Recognition of a Hymenobacter STAS/SEC14 domain protein by a helical minibinder

The target was a STAS/SEC14 domain-containing protein from Hymenobacter, with this sequence: MCSLLPASSICFENPLAVIAEEARGQYLRVVWKRAPWHLSAAQTVMEQLLVCLRRTGWGKILVKQPPMPAFPVSYHTWLLYNWLPRAQAAGAWCFALIPPRDLFAHVGYADFLSQLRQRGVHYTVADSREQAIAWLQQQTPTG

The starting design was a minibinder of 92 residues: SEAEKAEIKRKVNSLIVQLKAIIKGLSPKYQAKAAVLVDQGGAEQFDAQNEKLEKTSDDEEYEMFAMKKELELGEQLFAKVKALAAEAAKDN

A model of the two together, with the target as the first chain:
Amino acid sequence: MCSLLPASSICFENPLAVIAEEARGQYLRVVWKRAPWHLSAAQTVMEQLLVCLRRTGWGKILVKQPPMPAFPVSYHTWLLYNWLPRAQAAGAWCFALIPPRDLFAHVGYADFLSQLRQRGVHYTVADSREQAIAWLQQQTPTG
Amino acid sequence: SEAEKAEIKRKVNSLIVQLKAIIKGLSPKYQAKAAVLVDQGGAEQFDAQNEKLEKTSDDEEYEMFAMKKELELGEQLFAKVKALAAEAAKDN
């Protein structure tokens, strides 16, 4: 019963995103903002997510996309082939994904999700933060 | 206007439902081809919206632009996916 830590603590913020540590559920939360986007800035966010992951050891991650279209293929390729292996090695095992509401993300997410599944990622697609949190709370490592 | 936004959202939601249904019914070969079409449309929308964000600080102007562009490109995608589905039907 440790009540000295705040329930939510921001570990990184820039114009593109906020990363928070949610101590109560022991998960990391990435919320993307509506802002002019470029690859290196997005990669910086995800590198900071790795820092937070290594520091906390919390392998549950909630990602909320902005009301913007799906990120470019170059980002997804880097995410799958470069970032994800490092995240898994650092203990990431469980992702709750709240996709952007735009048409192309809703229609095209199946291929990205299939790639995640092939790489052993345990995930769900949620419609809201509340649904995502509820799902994460039910997940246990290796059953 | 709010009425215009509601109509665009309705049309976009309808396109999403129809696109998902058509793509789900395709073989893996044609699902892969549909994924390419989706990626191309998504990249076009991303570039247009990202460029608009750099040119305007008006949230309402951006939102209306983004919604209209989404519908425009969504309708173009729907036409392409329907053509792909017709091609797939002739293959089998």

The site on the target combined a helical surface, bearing Leu103, Phe104, His106 and Val107, with loops that included Arg34 to Trp37, Pro67 to Pro72, and Asp102. The binder's first helix lay against the helical surface, while its second and third helices reached both that surface and the loops. All structures and binding changes described here were computed, not measured. Each round introduced substitutions into the best design so far, called the reference.

1. V38S with G42V rendered the binder far less potent in predicted binding. Binder Val38 had rested on target Val107, and Gly42 had grazed target Pro69 and Phe104. The variant could not be placed reliably, so its contacts were unknown. A hydroxyl facing a nonpolar surface, or a rigid branched side chain at position 42, may have been responsible. The starting design remained the reference.

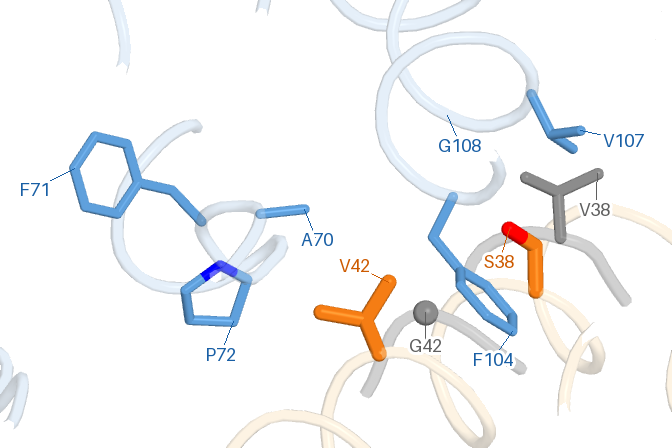
V38S and G42V near target Phe71, Phe104 and Val107, with old side chains gray, new ones orange and target residues blue. Each close-up shows one of several predicted models, with close polar atoms joined by dashes; only those that persist from model to model count as bonds in the text.

2. The F46G, D59N, Y62D form was predicted to perform worse than the reference and was dropped. Binder Phe46 had covered target Trp37, Pro69 and Pro72, whereas glycine only brushed Pro69. Target Arg34 lost both its salt bridge to binder Asp59 and its packing against Tyr62. Stripping these loop contacts probably caused the decline, though the share of each substitution was unresolved.

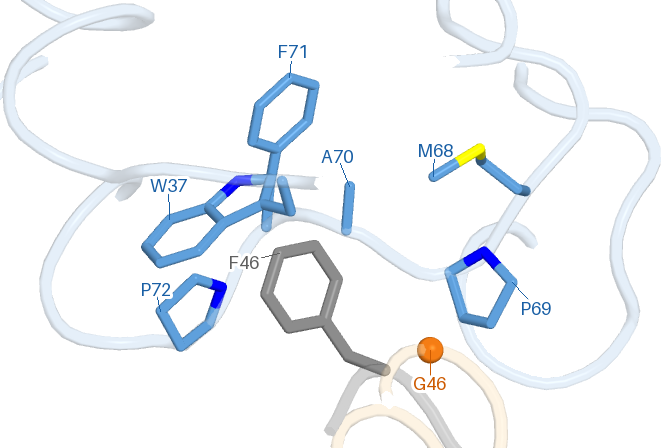
F46G beside target Trp37, Pro69 and Pro72.

3. E54K did essentially nothing to modelled binding. Lysine lay against target Pro36 as glutamate had, suggesting that this contact was indifferent to the sign of the charge. The reference kept Glu54.

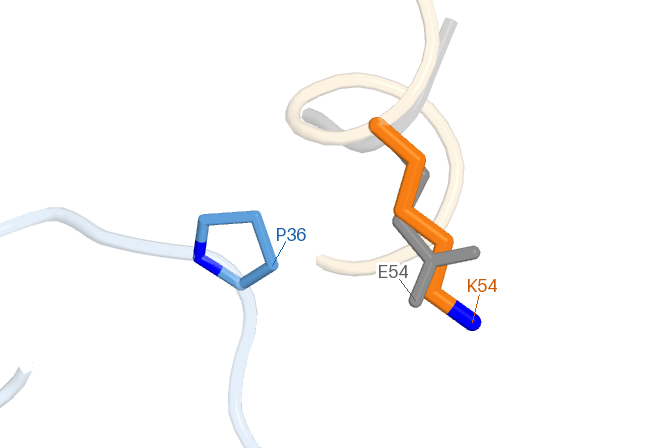
E54K beside target Pro36.

4. For Q49M, G74S and L77F together, the computed verdict was weaker binding. Binder Met49 still met target Pro69, Ser74 settled on target Leu103, and Phe77 reached target Leu103 and Val107 as well as the Phe104 that leucine had touched. However, binder Leu53 lost its packing with target Met68, and binder Glu70 with target Leu103. The added bulk may have shifted the fit, and the set was discarded.

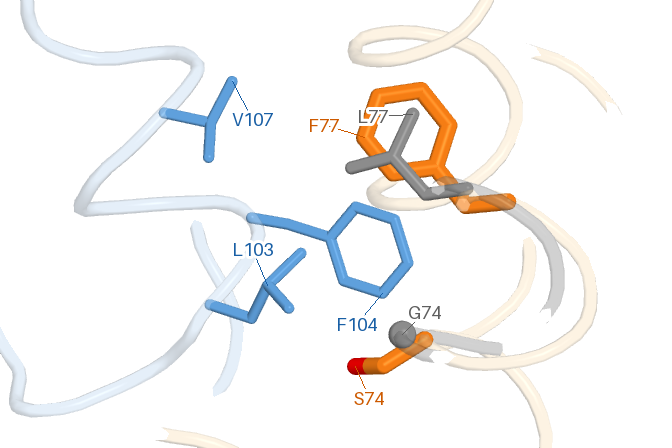
L77F and G74S with target Leu103, Phe104 and Val107.

5. A35K, Q40E and G42A rendered the binder more potent in predicted binding. Binder Ala35 had scarcely reached target Asp111, but the longer, positive lysine lay against it and formed a salt bridge. Binder Ala42 rested on target Phe104, which glycine had only grazed, while position 40 made no lasting contact in either form. Either new interaction could have supplied the gain, and all three substitutions entered the reference.

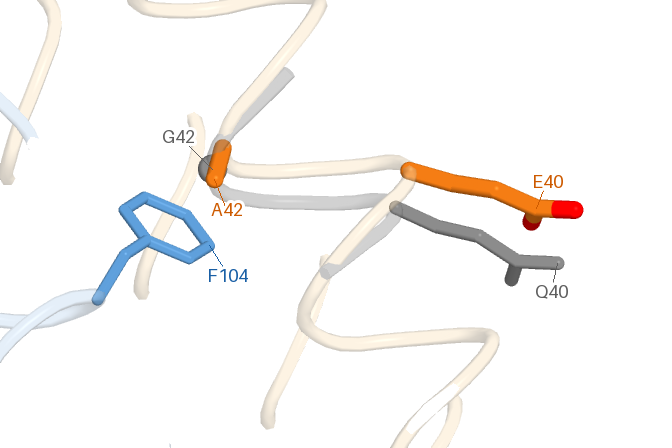
G42A and Q40E, shown with target Phe104.

6. The Q45F form was predicted to perform on a par with the reference. Binder Gln45 had touched target Phe104 and hydrogen-bonded to target Asp102. Phenylalanine gave up the bond but lay against both residues and target Pro69. Broader packing apparently balanced the lost polar interaction, and the reference was unchanged.

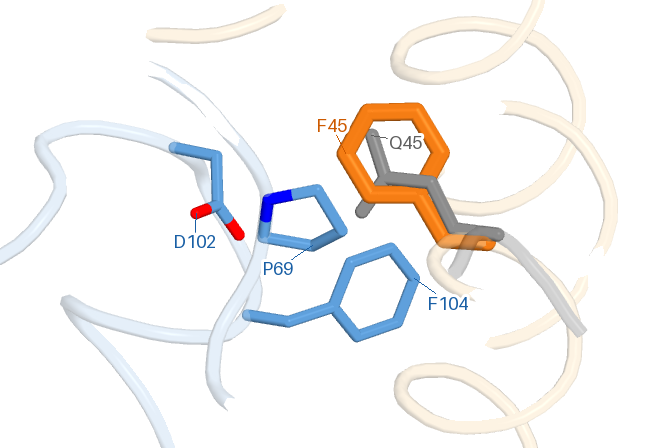
Q45F among target Pro69, Asp102 and Phe104.

7. E54K, tried on the updated reference, had essentially no effect on computed binding. Either side chain again touched only target Pro36, which offered no charge to pair with. The substitution was not kept.

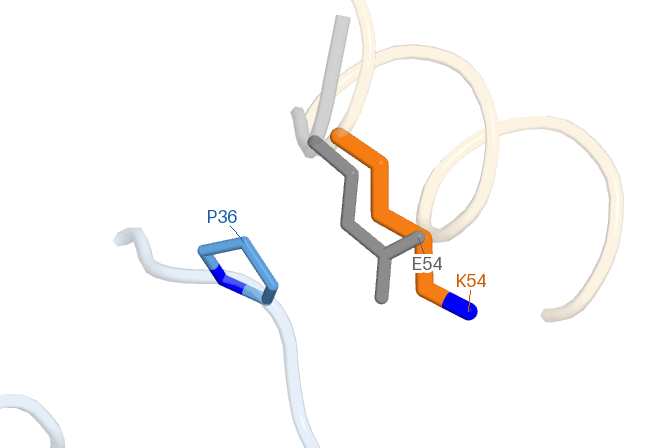
E54K next to target Pro36.

8. For L53W, the predicted verdict was weaker binding. Binder Leu53 had fitted against target Arg34, Ala35 and Pro36, and tryptophan kept only the last two. Binder Asn50 also lost its packing with target Trp37, and binder Glu54 with target Pro36. The large indole probably held the helix away from this loop, and leucine was retained.

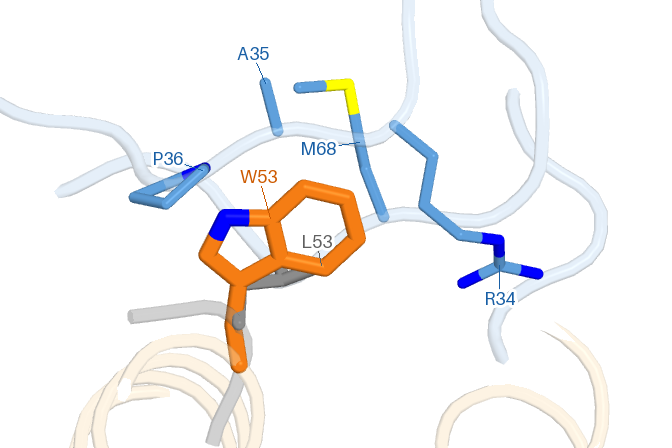
L53W with target Arg34, Ala35, Pro36 and Met68.

9. Q49S rendered the binder more potent in modelled binding and was carried forward. Serine preserved glutamine's contact with target Pro69. New packing appeared elsewhere, between binder Gln45 and target Asp102, and between binder Glu70 and target Met68 and Asp102. The shorter side chain may have allowed the surrounding surfaces to close together.

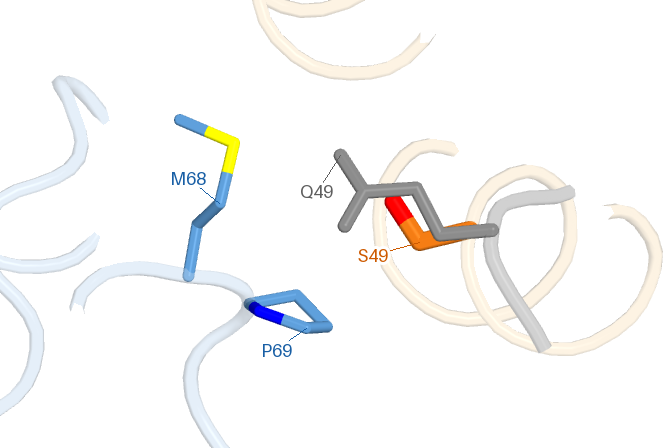
Q49S beside target Met68 and Pro69.

10. The A42G, Q45F form was predicted to perform better than the reference and replaced it. Restoring binder Gly42 loosened that position's contact with target Phe104. Binder Phe45 kept the packing against target Pro69, Asp102 and Phe104 without glutamine's hydrogen bond, and target Met68 exchanged binder Ala66 and Glu70 for Leu53. Since Q45F alone had been neutral in round 6, the ring may have benefited from smaller neighbours at 42 and 49, although A42G could have helped independently.

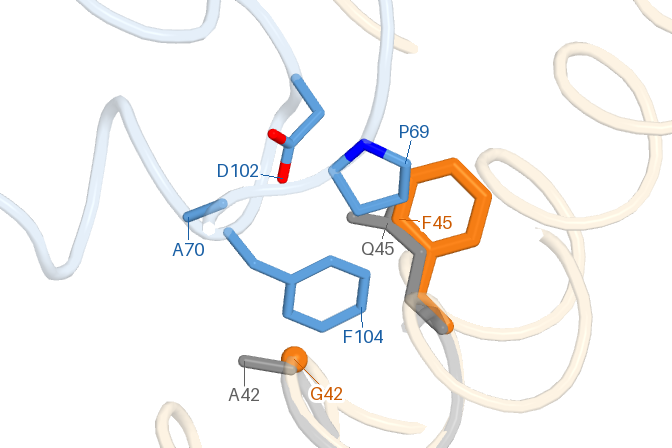
Q45F and A42G near target Pro69, Asp102 and Phe104.

11. K35N, G42R and E54F together did essentially nothing to predicted binding. Binder Asn35 lost the salt bridge to target Asp111. Binder Arg42 reached target Val73, Phe104 and Tyr109 and hydrogen-bonded to target His76 and the Phe71 backbone, while binder Phe54 touched target His38 as well as Pro36. Gains and losses plausibly cancelled, and the reference stood.

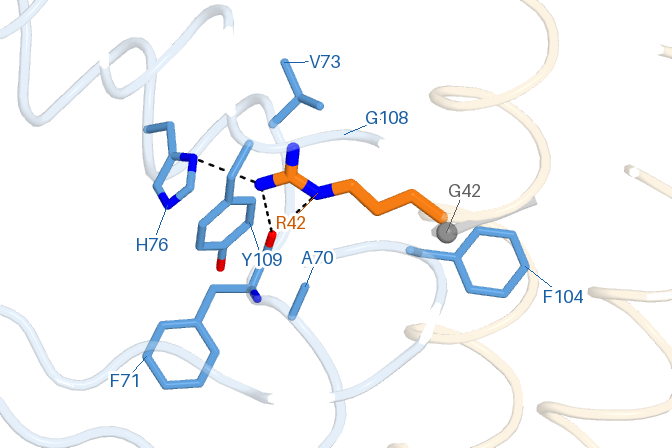
G42R among target Phe71, Val73, His76, Phe104 and Tyr109.

12. For D39G with S49G, the computed verdict was much weaker binding. The binder lost the light touch of Asp39 on target Val73, the packing of Ser49 on target Pro69, and that of Leu53 on target Met68. Position 49 may have needed at least a small side chain, and two more glycines could also have destabilized the second helix. Neither was kept.

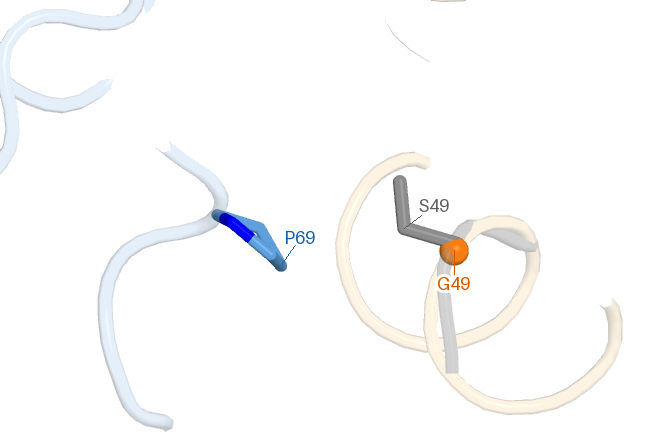
S49G beside target Pro69.

13. N50D with E70V rendered the binder less potent in predicted binding, and the pair was set aside. Binder Asp50 preserved asparagine's hydrogen bond to the backbone of target Trp37. Binder Val70 touched target Phe104 but gave up glutamate's packing with target Asp102 and Leu103 and its bond to the Leu103 backbone. That loss seemed the likelier cause, though the new charge at 50 could not be excluded.

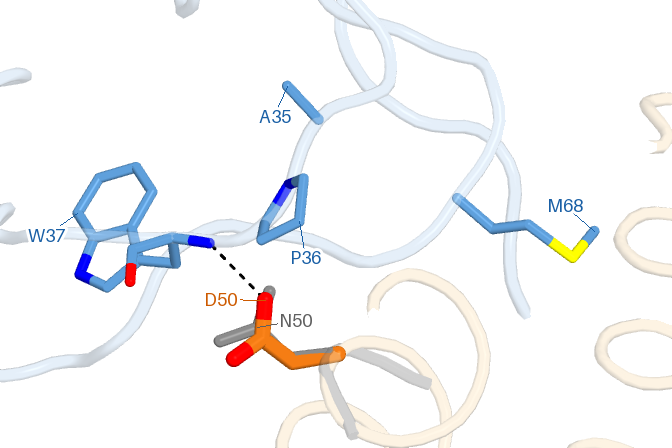
N50D near target Pro36 and Trp37.

14. The L15W, F45Y, E70D form was predicted to perform far worse than the reference and was rejected. Binder Trp15 and Tyr45 kept their predecessors' partners. Binder Asp70 still bonded to the backbone of target Leu103, but no longer packed against that residue, and its charge lay close to target Asp102. Repulsion there or crowding by tryptophan may have contributed, but the contacts did not clearly explain so large a decline.

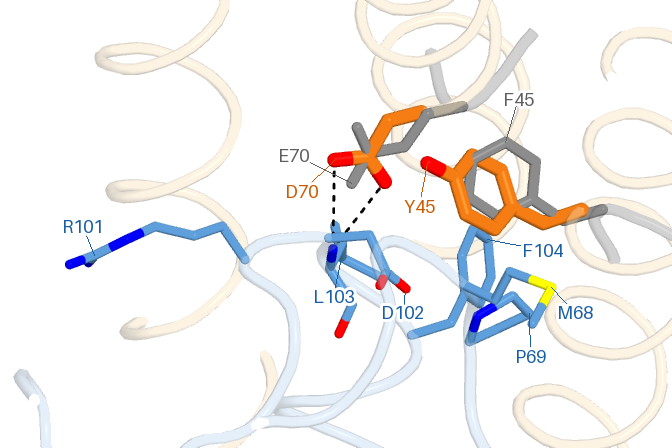
F45Y and E70D with target Pro69, Asp102, Leu103 and Phe104.

15. L15E with V38A left modelled binding essentially unchanged. Binder Glu15 largely withdrew from target Leu103, where leucine had rested, while Ala38 maintained the nonpolar contact with target Val107. Gains elsewhere, including a hydrogen bond from binder Lys20 to target His106, may have compensated. The reference was retained.

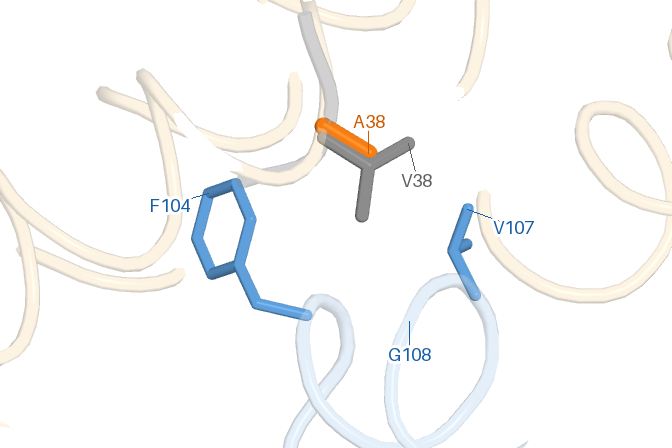
V38A near target Phe104, Val107 and Gly108.

16. For F45W with E70F, the predicted verdict was much weaker binding. Binder Phe45 and Glu70 had both lain against target Asp102, and the variant gave no dependable arrangement to compare. Two enlarged side chains may have overfilled this region, and a phenyl ring could not have replaced glutamate's bond to the backbone of target Leu103. Both were discarded.

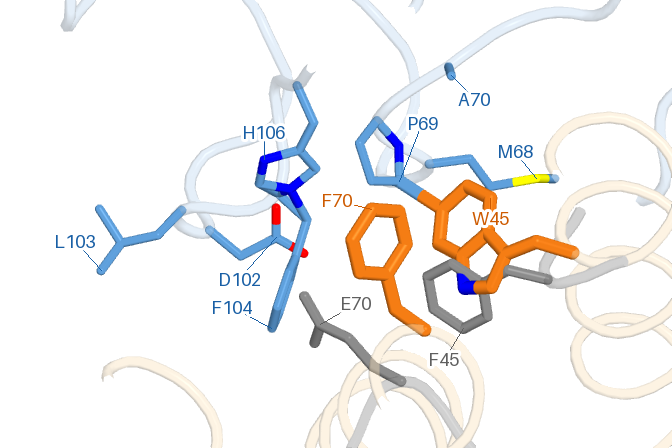
F45W and E70F with target Met68, Pro69, Asp102, Leu103 and Phe104.

17. A21E with F45Y rendered the binder neither more nor less potent in predicted binding, and the reference stood. Binder position 21 made no persistent contact in either form, and Tyr45 met target Pro69, Asp102 and Phe104 as phenylalanine had. This tolerance suggested that the decline in round 14 owed more to L15W or E70D than to tyrosine alone.

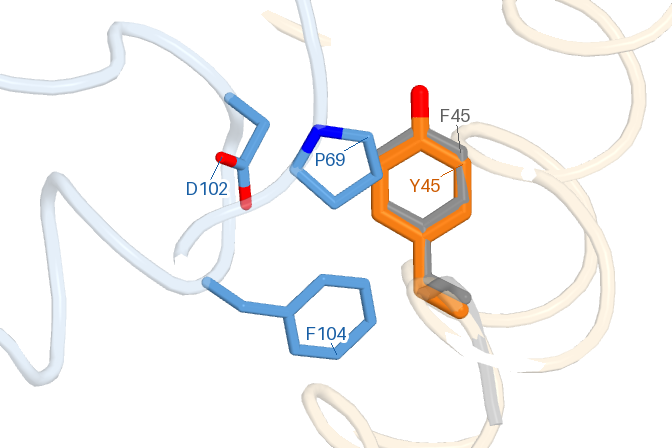
F45Y among target Pro69, Asp102 and Phe104.

The best design came from round 10 and carried A35K, Q40E, Q45F and Q49S. It was predicted to bind far better than the starting design, through a confidently modelled interface. Its sequence was: SEAEKAEIKRKVNSLIVQLKAIIKGLSPKYQAKAKVLVDEGGAEFFDASNEKLEKTSDDEEYEMFAMKKELELGEQLFAKVKALAAEAAKDN

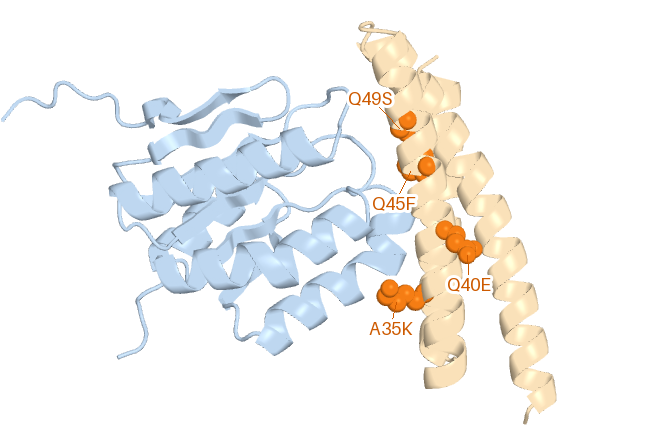
The final complex, with the target pale blue, the binder pale orange and the side chains changed from the start as orange spheres.

Overall, the predictions favored nonpolar cover for the target's helical surface. Binder Val12, Leu15, Ile16 and Leu19 surrounded target Leu103, binder Val38 met target Val107, and binder Leu73 and Leu77 met target Phe104. Near target Pro69, they favored aromatic rings at binder positions 45 and 46 combined with small residues at 42 and 49. Serine at 49 was the only gain traced to a single substitution, and either phenylalanine or tyrosine served at 45. Against the target loop around Pro36, leucine suited binder position 53 better than tryptophan.

The favored polar contacts were salt bridges from binder Lys35 to target Asp111 and from binder Asp59 to target Arg34, with binder Tyr62 alongside, plus hydrogen bonds from binder Asn50 and Glu70 to the target backbone. None was tested in isolation. Binder position 54 accepted either charge. Largely on the evidence of combined substitutions, the predictions argued against glycine at 46 or 49, serine at 38 paired with valine at 42, replacement of Glu70, extra bulk at 74 and 77, and tryptophan at 15, 45 or 53.